Mutating an antibody Fv against an AlpA family transcriptional regulator

The target is an AlpA family transcriptional regulator from Cardiobacterium hominis, or possibly one domain of it: MIRNISRKEFAARAGLSLRTFDQMIANGQVPTGRKIGSRRFWLEPVVDAWIIRAAGHPYPAPELPEALQAELDDALKNLREAPRDNQPMPA

The starting antibody Fv has these heavy and light chains: VH: EVQLQQPGPVLVKPGASVRMSCKASGYTFTDYYMNWVKQSHGKSLEWIGIIRPKGGITKYNQKFKGKATLTVDTSSSTAYMELNSLTSEDSAVYYCTRDLIKGIAYYGLDYWGQGTSVTVSS VL: DVVLTQTPLSLPVNIGDQASISCKSTKSLLNIFGQNYLDWYLQKPGQSPQLLIYLASNRASGVPDRFSGSGSGTDFTLKISRVEAEDLGVYYCFQNLGDVTFGSGTKLEIK

Backbone model:
């Protein structure tokens, strides 16, 4: 069963403050997600894969469809290439 | 009390396979990754791979791809490792060890089993 | 592959001495969140490894404050302010940023 994950839940699962998470969204450091009405949601496998890969661990991550994997890879690239003074801090 | 229970020493013949268990108790099994580590006699430690209990998703050290297979049985809170096509180079102590699944947080490999000694002899 | 080089390989001490162990990495262990992914483990004779320090400087639960970790990037140090008999064994550094490797070990032993 694949769940849609809200912005608030994504930040909480990542262990990030909502303020930090919103800044990362603005910087393109989080996958785009999908809008449902006025709210943004992510598929749970995307959330899990981002959390795992953002830290750089060799942990096993869910395999994603090619388009979602590309979206994830772009977000991770932006995160890894951010200037040192603008890098996010864990909550 | 957290425990990772591993079987005692095993003696096996070259070319055979061995499957060893790591039975977890005292914590929620699905909250932790399970890692496997090899220690050859008088040598350093080598990481074999890791399994996420929910979904059984694995990642292996390249050196051990094709040699080791990691599985879990969540109903019994038990992780398994199978080593195939055994040679004398597989003689070692094999540990299971856990680390917490909690977002981007990391707290180390905080609990280790006592190890299973595998001896491969002709 | 990330190689962790420990020095010394053998460290003879008297009880009560200060001990210092170095771990050097061929790649930076600093992740994008500013955390250094370097742990220290002690393997006492006949026992499995036990966690001492995670993320370079954080003591694990139950680890005495005579153990301290420091360093960043590629150079890390474990210090024991006053060695006790229970501290004897082999110390390993460990990293899991990207791939996963252990250092070669440092044996802390009585002089």
């Amino acid at each position: 069963m694949i769940r849609n994950i809200s912005r608030k839940e994504f930040a909480a699962r990542a262990g990030l403050s909502l303020r930090t998470f919103d800044q990362m969204i603005a910087n393109g450091q989080v996958p785009t997600g999908r809008k449902i009405g006025s709210r943004r949601f992510w598929l749970e496998p995307v959330v899990d894969a981002w959390i795992i890969r953002a830290a750089g661990h060799p942990y096993p991550a869910p395999e994603l469809p090619e388009a979602l994997q590309a979206e994830l890879d772009d977000a991770l690239k932006n995160l890894r290439e951010a200037p040192r003074d603008n890098q996010p801090m864990p909550a | 009390e957290v425990q990772l229970q591993q079987p005692g020493p095993v003696l096996v013949k070259p070319g055979a396979s061995v499957r060893m268990s790591c039975k977890a108790s005292g914590y929620t099994f699905t909250d932790y990754y399970m890692n496997w580590v090899k220690q050859s006699h008088g040598k350093s430690l080598e990481w074999i791979g890791i399994i996420r209990p929910k979904g059984g998703i694995t990642k292996y050290n390249q050196k051990f791809k094709g040699k080791a297979t990691l599985t879990v049985d969540t109903s019994s809170s038990t992780a398994y490792m199978e080593l195939n096509s055994l040679t004398s180079e597989d003689s070692a102590v094999y540990y299971c060890t856990r680390d917490l699944i909690k977002g981007i947080a990391y707290y180390g490999l905080d609990y280790w089993g006592q190890g299973t000694s595998v001896t491969v002899s002709s | 592959d990330v190689v962790l080089t420990q020095t010394p390989l053998s460290l003879p001490v008297n009880i009560g001495d200060q001990a210092s162990i170095s771990c050097k990495s061929t790649k930076s262990l600093l992740n994008i969140f500013g955390q250094n992914y370097l742990d220290w483990y002690l393997q006492k004779p006949g026992q499995s490894p036990q966690l001492l320090i995670y993320l370079a400087s954080n003591r694990a639960s139950g680890v005495p404050d005579r153990f301290s970790g420091s360093g960043s990037g590629t150079d890390f140090t474990l210090k024991i302010s006053r060695v006790e008999a229970e501290d004897l064994g082999v110390y390993y550094c460990f990293q899991n940023l990207g791939d996963v490797t252990f250092g070669s070990g440092t044996k802390l032993e009585i002089k």

Numbering is sequential along each chain, with no antibody scheme applied. The site centers on a target loop running from A55 to P62. Heavy-chain Y33 and I50 pack against target Y59 and P60, and heavy-chain D99 hydrogen bonds to that tyrosine. Light-chain G98 makes a backbone hydrogen bond with target G56, while light-chain I32 and F33 between them reach target A54, L79 and P88.

None of these antibodies has been made or assayed; all structures and binding effects are predictions. Each design is built on the best one so far, called the parent, and compared with it.

The first design carries light-chain I32->M in CDR-L1, and predicted affinity is essentially unchanged. Methionine keeps the isoleucine's contacts with target A54 and L79 and extends to R80, but light-chain Y37 loses its hydrogen bond to target H57. Gain and loss may cancel. The starting antibody remains the parent.

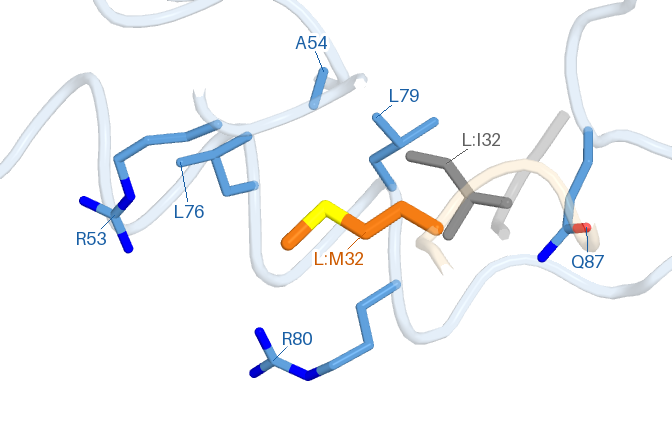
Light-chain I32->M, with the old side chain in gray, the new one in orange and target residues including A54, L79 and R80 in blue. Only one of the repeated predictions is pictured each time, with dashes for its possible hydrogen bonds; the discussion ignores those that don't recur across predictions.

Light-chain N96->S, in CDR-L3, is predicted to strengthen binding. Both asparagine and serine rest against target P58, so the contacts do not explain the gain, though a smaller polar side chain may fit more easily beside the proline ring. This design becomes the parent.

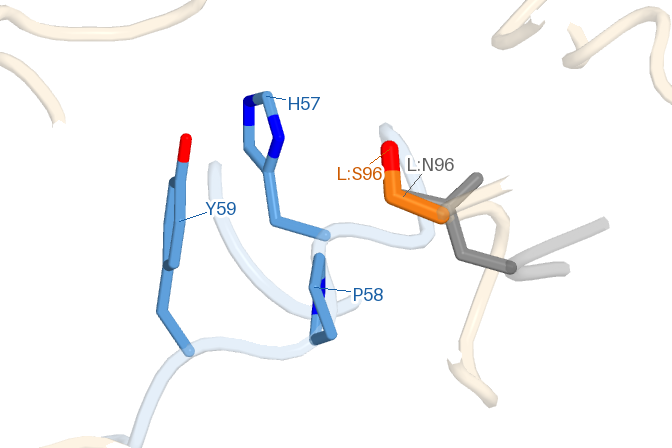
Light-chain N96->S beside target H57, P58 and Y59.

With heavy-chain I104->L / light-chain S96->D, predicted affinity decreases sharply. In the parent, I104 of CDR-H3 touches target A14 and A55 and makes backbone hydrogen bonds to R13 and H57, while light-chain S96 lies against target P58. The variant cannot be placed reliably on the target. Burying a charge beside the proline could be costly, but this design cannot separate the two mutations. Neither is kept.

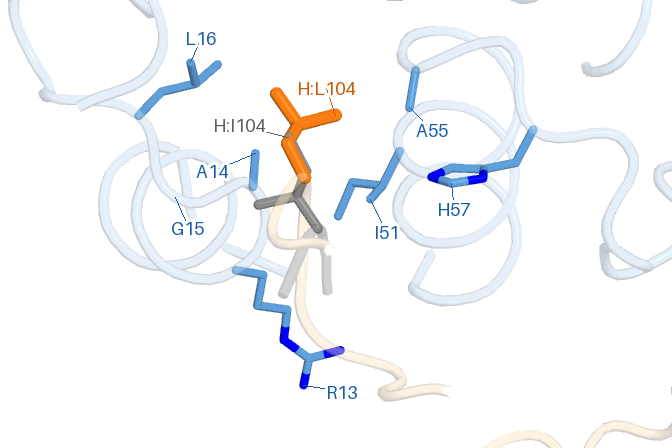
Heavy-chain I104->L among target R13, A14, L16, I51, A55 and H57.

Light-chain L97->D, in CDR-L3, gives a much poorer predicted binder. Leucine covers target G56, whereas aspartate only grazes A55 and G56. Glycine leaves its backbone open to a nonpolar neighbor, and a short carboxylate that prefers water is probably a poor substitute. A new contact between heavy-chain Y106 and target H57 does not compensate.

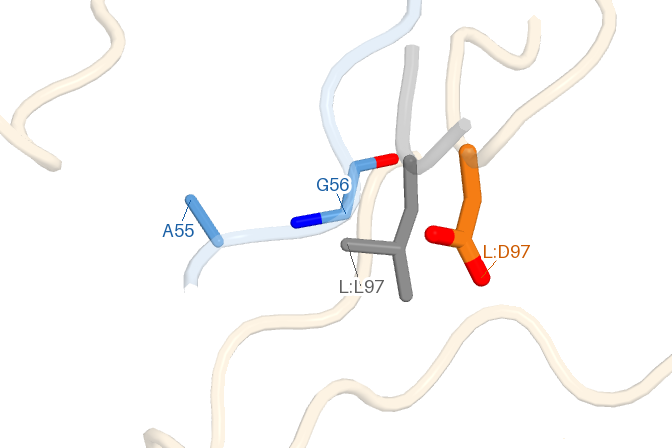
Light-chain L97->D next to target A55 and G56.

The design with heavy-chain Y33->M / light-chain L97->T is predicted to bind far worse. The parent's CDR-H1 tyrosine lies against target Y59 and P60, and its leucine against target G56. No dependable binding geometry emerges for the variant. Giving up an aromatic ring and shortening a nonpolar side chain plausibly loosens the hold on the loop, though each mutation's share is unknown.

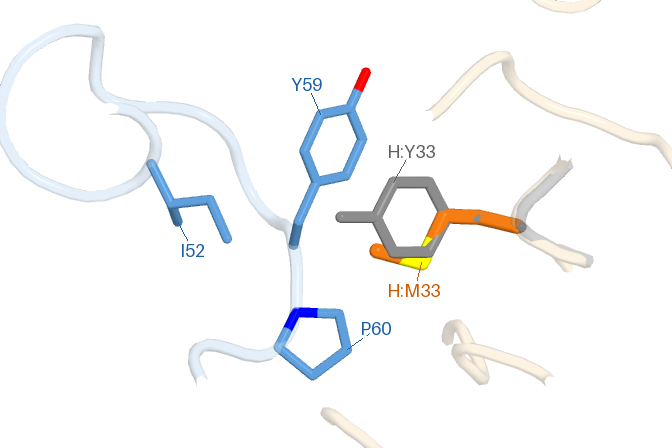
Heavy-chain Y33->M, laid onto the parent's pose, with target I52, Y59 and P60.

Heavy-chain I50->L, in CDR-H2, is predicted to weaken binding greatly. Isoleucine touches target Y59 and P60, but leucine retains only Y59. The two side chains are isomers of similar hydrophobicity, which suggests that the position of the branch matters here. A chemically conservative mutation can still spoil a close fit.

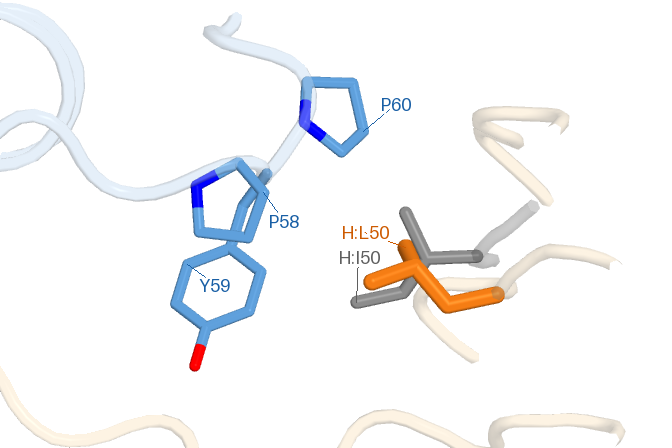
Heavy-chain I50->L near target P58, Y59 and P60.

For heavy-chain Y33->L, predicted affinity decreases. Leucine still reaches target Y59 and P60, but heavy-chain K59 loses its contact with P60, and target P88 passes from light-chain F33 to I32. A flat aromatic ring probably matches the target's tyrosine and proline better than a branched side chain does. The parent keeps its tyrosine.

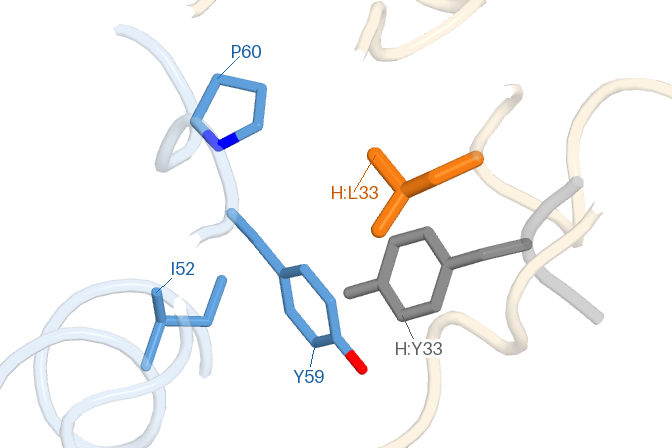
Heavy-chain Y33->L with target I52, Y59 and P60.

The design carrying heavy-chain G103->Y in CDR-H3 is expected to be a much weaker binder. The glycine only skims target R13, I51 and H57, which might look like room to fill, yet with tyrosine the model finds no trustworthy placement. The ring may be too large, or the antibody loop may need backbone angles that glycine adopts most easily.

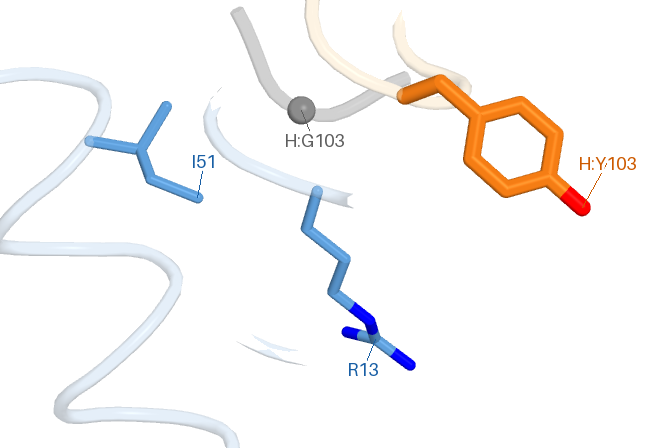
Heavy-chain G103->Y near target R13 and I51.

Light-chain I32->S / Y37->L changes two CDR-L1 residues, and predicted affinity increases greatly. Serine gives up the isoleucine's contact with target A54 but stays against L79 and hydrogen bonds to its backbone. Leucine keeps the packing against target H57 without the tyrosine's hydrogen bond.

The interface also shifts elsewhere. Heavy-chain I57 gains contact with target P62, and heavy-chain Y106 with target H57. Heavy-chain I104 moves its backbone hydrogen bond from target R13 to A14 while losing its packing on A14, and light-chain S96 comes away from target P58. The new bond to L79 and this resettling may both help, but neither mutation can be credited alone. Both pass into the new parent.

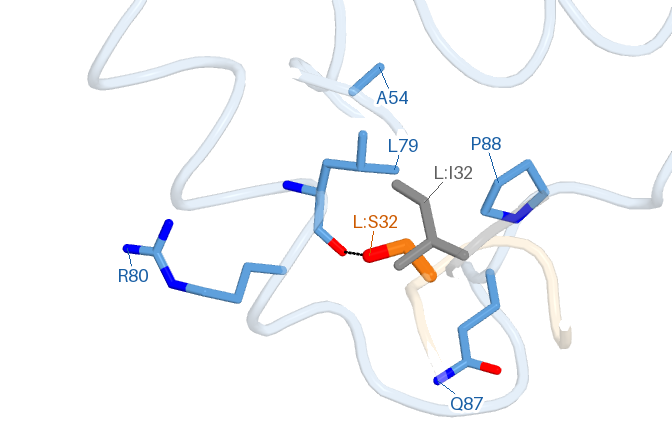
Light-chain I32->S beside target A54, L79, R80, Q87 and P88.

Light-chain S96->P is predicted to bind much worse. In this parent the serine hydrogen bonds to target H57, while proline merely rests against it. Proline has neither a hydroxyl nor a backbone NH and restricts loop shape, so the lost bond and strain in CDR-L3 are both plausible causes.

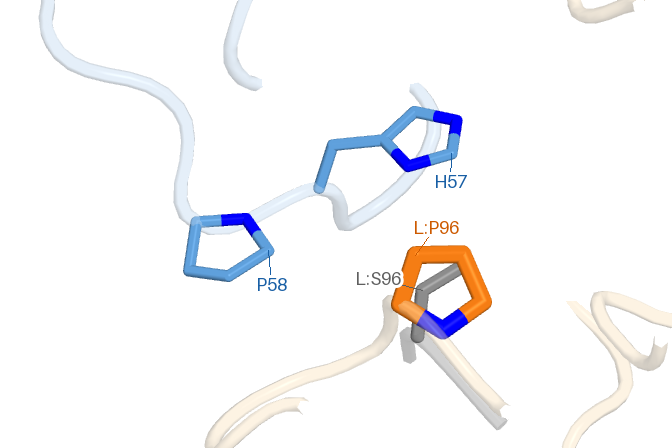
Light-chain S96->P with target H57 and P58.

Heavy-chain K59->Y, in CDR-H2, leaves predicted affinity about where it was. Either side chain lies against target P58 and P60. The prolines seem to need only a nonpolar surface here, which lysine's carbon chain and tyrosine's ring can both supply. The lysine stays.

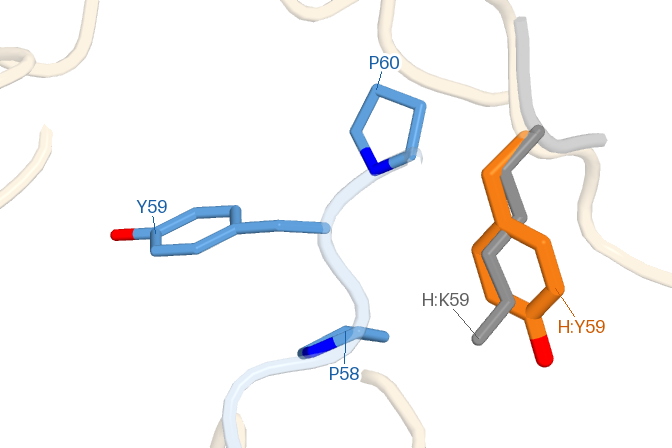
Heavy-chain K59->Y alongside target P58, Y59 and P60.

Light-chain F33->I, in CDR-L1, makes a far poorer predicted binder. Phenylalanine spans a hydrophobic patch of target L16, M24, A54, A55, L79 and P88, of which isoleucine reaches only A55 and P88. Neighboring light-chain S32 also loses its hydrogen bond to target L79. The ring appears both to fill the patch and to position its neighbor.

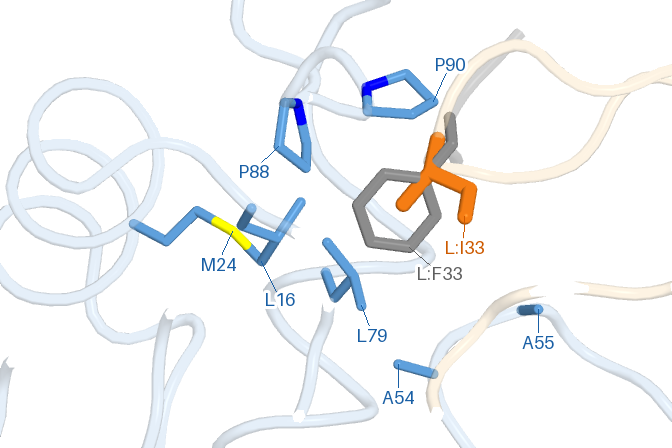
Light-chain F33->I among target L16, M24, A54, A55, L79 and P88.

Heavy-chain Y106->F / light-chain D99->R, one mutation in each CDR3, is predicted to weaken binding. Phenylalanine keeps the contact with target H57 and adds Y59, while arginine, like aspartate, hardly reaches target P58. Heavy-chain Y33 gains a hydrogen bond to the target P60 backbone, and heavy-chain R52 a salt bridge with target D48. However, heavy-chain K59 comes close to target R53, where like charges may repel.

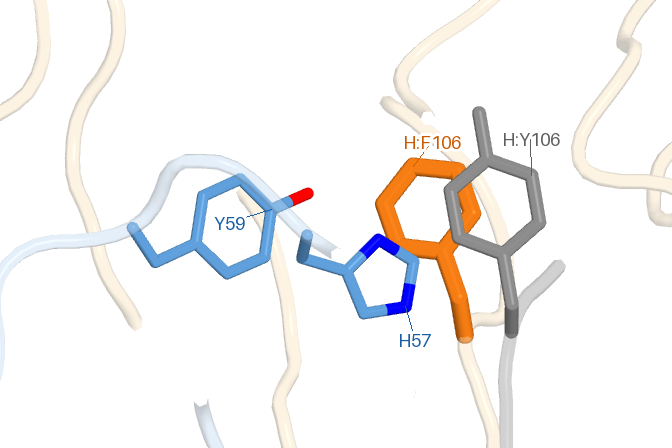
Heavy-chain Y106->F, from the paired design, with target H57 and Y59.

With heavy-chain Y106->F alone, predicted affinity again decreases, so this mutation needs no accompanying arginine to produce a loss. Both rings pack against target H57. The hydroxyl seems to contribute something, but the contacts do not reveal what. The parent is unchanged.

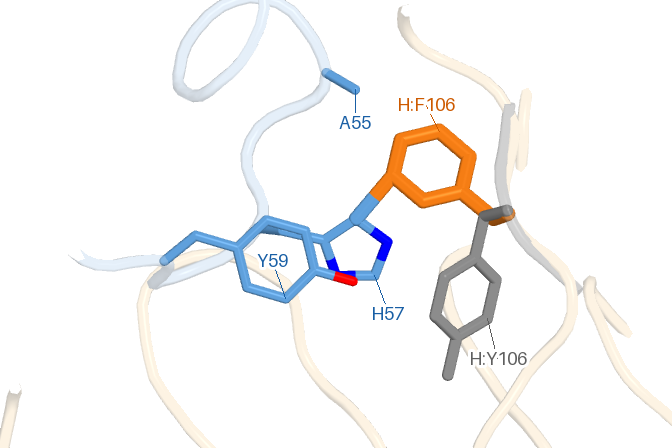
Heavy-chain Y106->F alone, with target A55, H57 and Y59.

The light-chain F33->P design is expected to be a far weaker binder. Proline abandons the phenylalanine's hydrophobic patch and only brushes target A54, G56 and Q87. Light-chain N31 loses target A55, and light-chain S32 loses both its packing and its hydrogen bond at target L79. New salt bridges, from heavy-chain R52 and K54 to target D48 and E44 respectively, do not make up for this. As with isoleucine, removing the ring seems to unseat its neighbors.

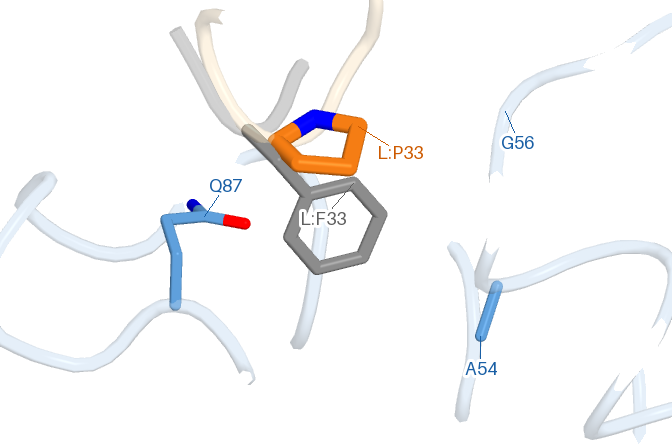
Light-chain F33->P, with the parent laid onto the new pose, near target A54, G56 and Q87.

Predicted affinity decreases steeply with heavy-chain K59->D / G103->F. In the parent, the lysine lies against target P58 and P60, and the glycine lightly touches target R13, A14 and I51. The variant's position on the target is too uncertain to interpret. Aspartate offers the prolines little nonpolar surface, and phenylalanine repeats the bulk of the earlier tyrosine at position 103, so either could be responsible.

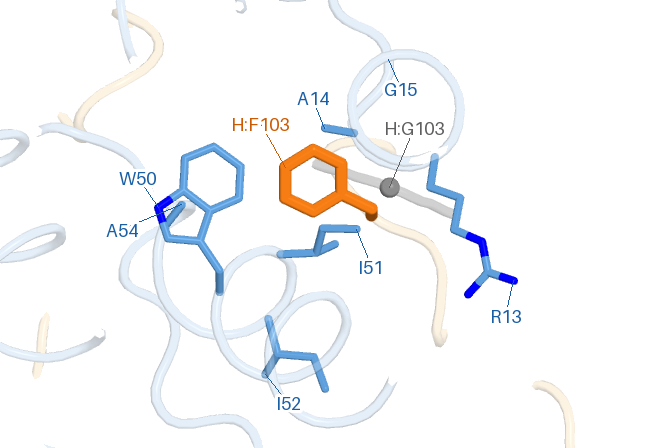
Heavy-chain G103->F near target R13, A14, W50 and I51.

Heavy-chain Y106->D is predicted to weaken binding severely. Aspartate still touches target H57, and there are even gains elsewhere: heavy-chain Y33 bonds to the target P60 backbone, heavy-chain R52 pairs with target D48, and heavy-chain I101 meets target Y59. The contacts alone do not explain the loss. Since phenylalanine costs less than aspartate, an aromatic ring beside the histidine probably matters.

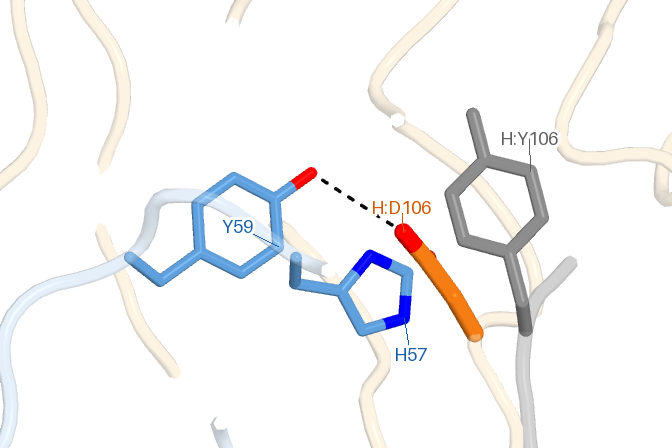
Heavy-chain Y106->D beside target H57 and Y59.

Heavy-chain I104->L alone gives a better predicted binder. Leucine preserves the backbone hydrogen bond with target A14 and the contact with L16, and adds packing against A14, W50 and I51. Its branch lies farther from the backbone, which likely lets it reach deeper into this hydrophobic surface. The result casts suspicion on light-chain S96->D in the earlier pairing, although the parent has changed since then. This mutation is kept.

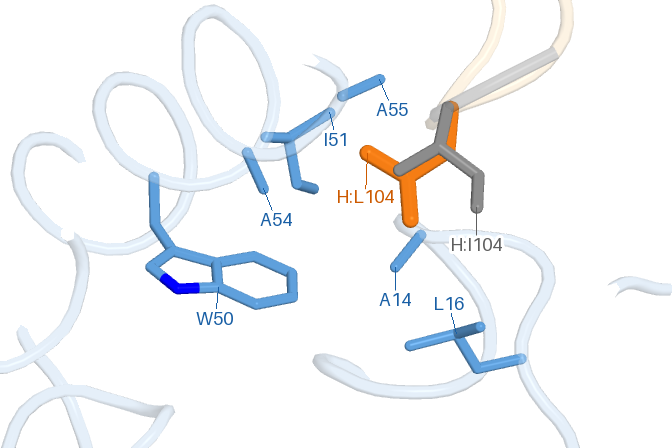
Heavy-chain I104->L among target A14, L16, W50 and I51.

The best design overall combines heavy-chain I104->L with light-chain I32->S / Y37->L / N96->S. It is predicted to bind far better than the starting antibody, and its interface is modelled with confidence.

Its sequence is: VH: EVQLQQPGPVLVKPGASVRMSCKASGYTFTDYYMNWVKQSHGKSLEWIGIIRPKGGITKYNQKFKGKATLTVDTSSSTAYMELNSLTSEDSAVYYCTRDLIKGLAYYGLDYWGQGTSVTVSS VL: DVVLTQTPLSLPVNIGDQASISCKSTKSLLNSFGQNLLDWYLQKPGQSPQLLIYLASNRASGVPDRFSGSGSGTDFTLKISRVEAEDLGVYYCFQSLGDVTFGSGTKLEIK

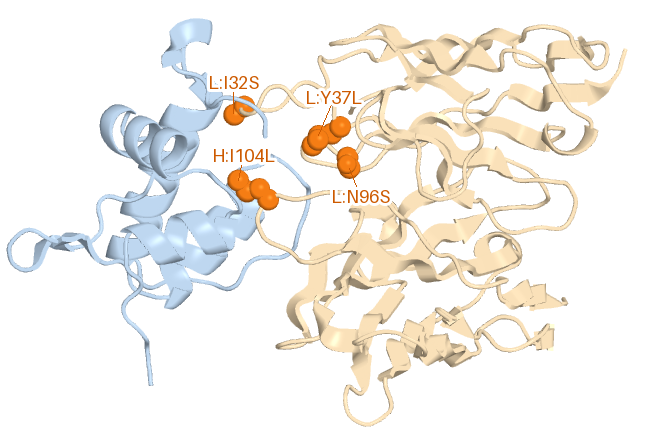
The whole final complex, with the target in pale blue, the antibody in pale orange and the side chains that differ from the start as orange spheres.

The predictions favor a binder that closely follows the target loop from A55 to P62. Target Y59 and P60 are best served by an aromatic ring at heavy-chain 33 and isoleucine at heavy-chain 50, while heavy-chain 59 accepts lysine or tyrosine. Around target G56 and H57, the preferences are leucine at light-chain 97, a small polar serine at light-chain 96 and tyrosine at heavy-chain 106. Heavy-chain D99 and light-chain G98 also hydrogen bond to this loop, though no design varies them.

On the neighboring hydrophobic surfaces, the predictions favor leucine at heavy-chain 104 and phenylalanine at light-chain 33, together with the light-chain pair of S32, bonded to the target L79 backbone, and L37. They disfavor bulky rings at heavy-chain 103, proline at light-chain 33 or 96, and aspartate in place of side chains that pack against the loop. Extra salt bridges elsewhere do not rescue predicted affinity in the designs that disturb these core positions.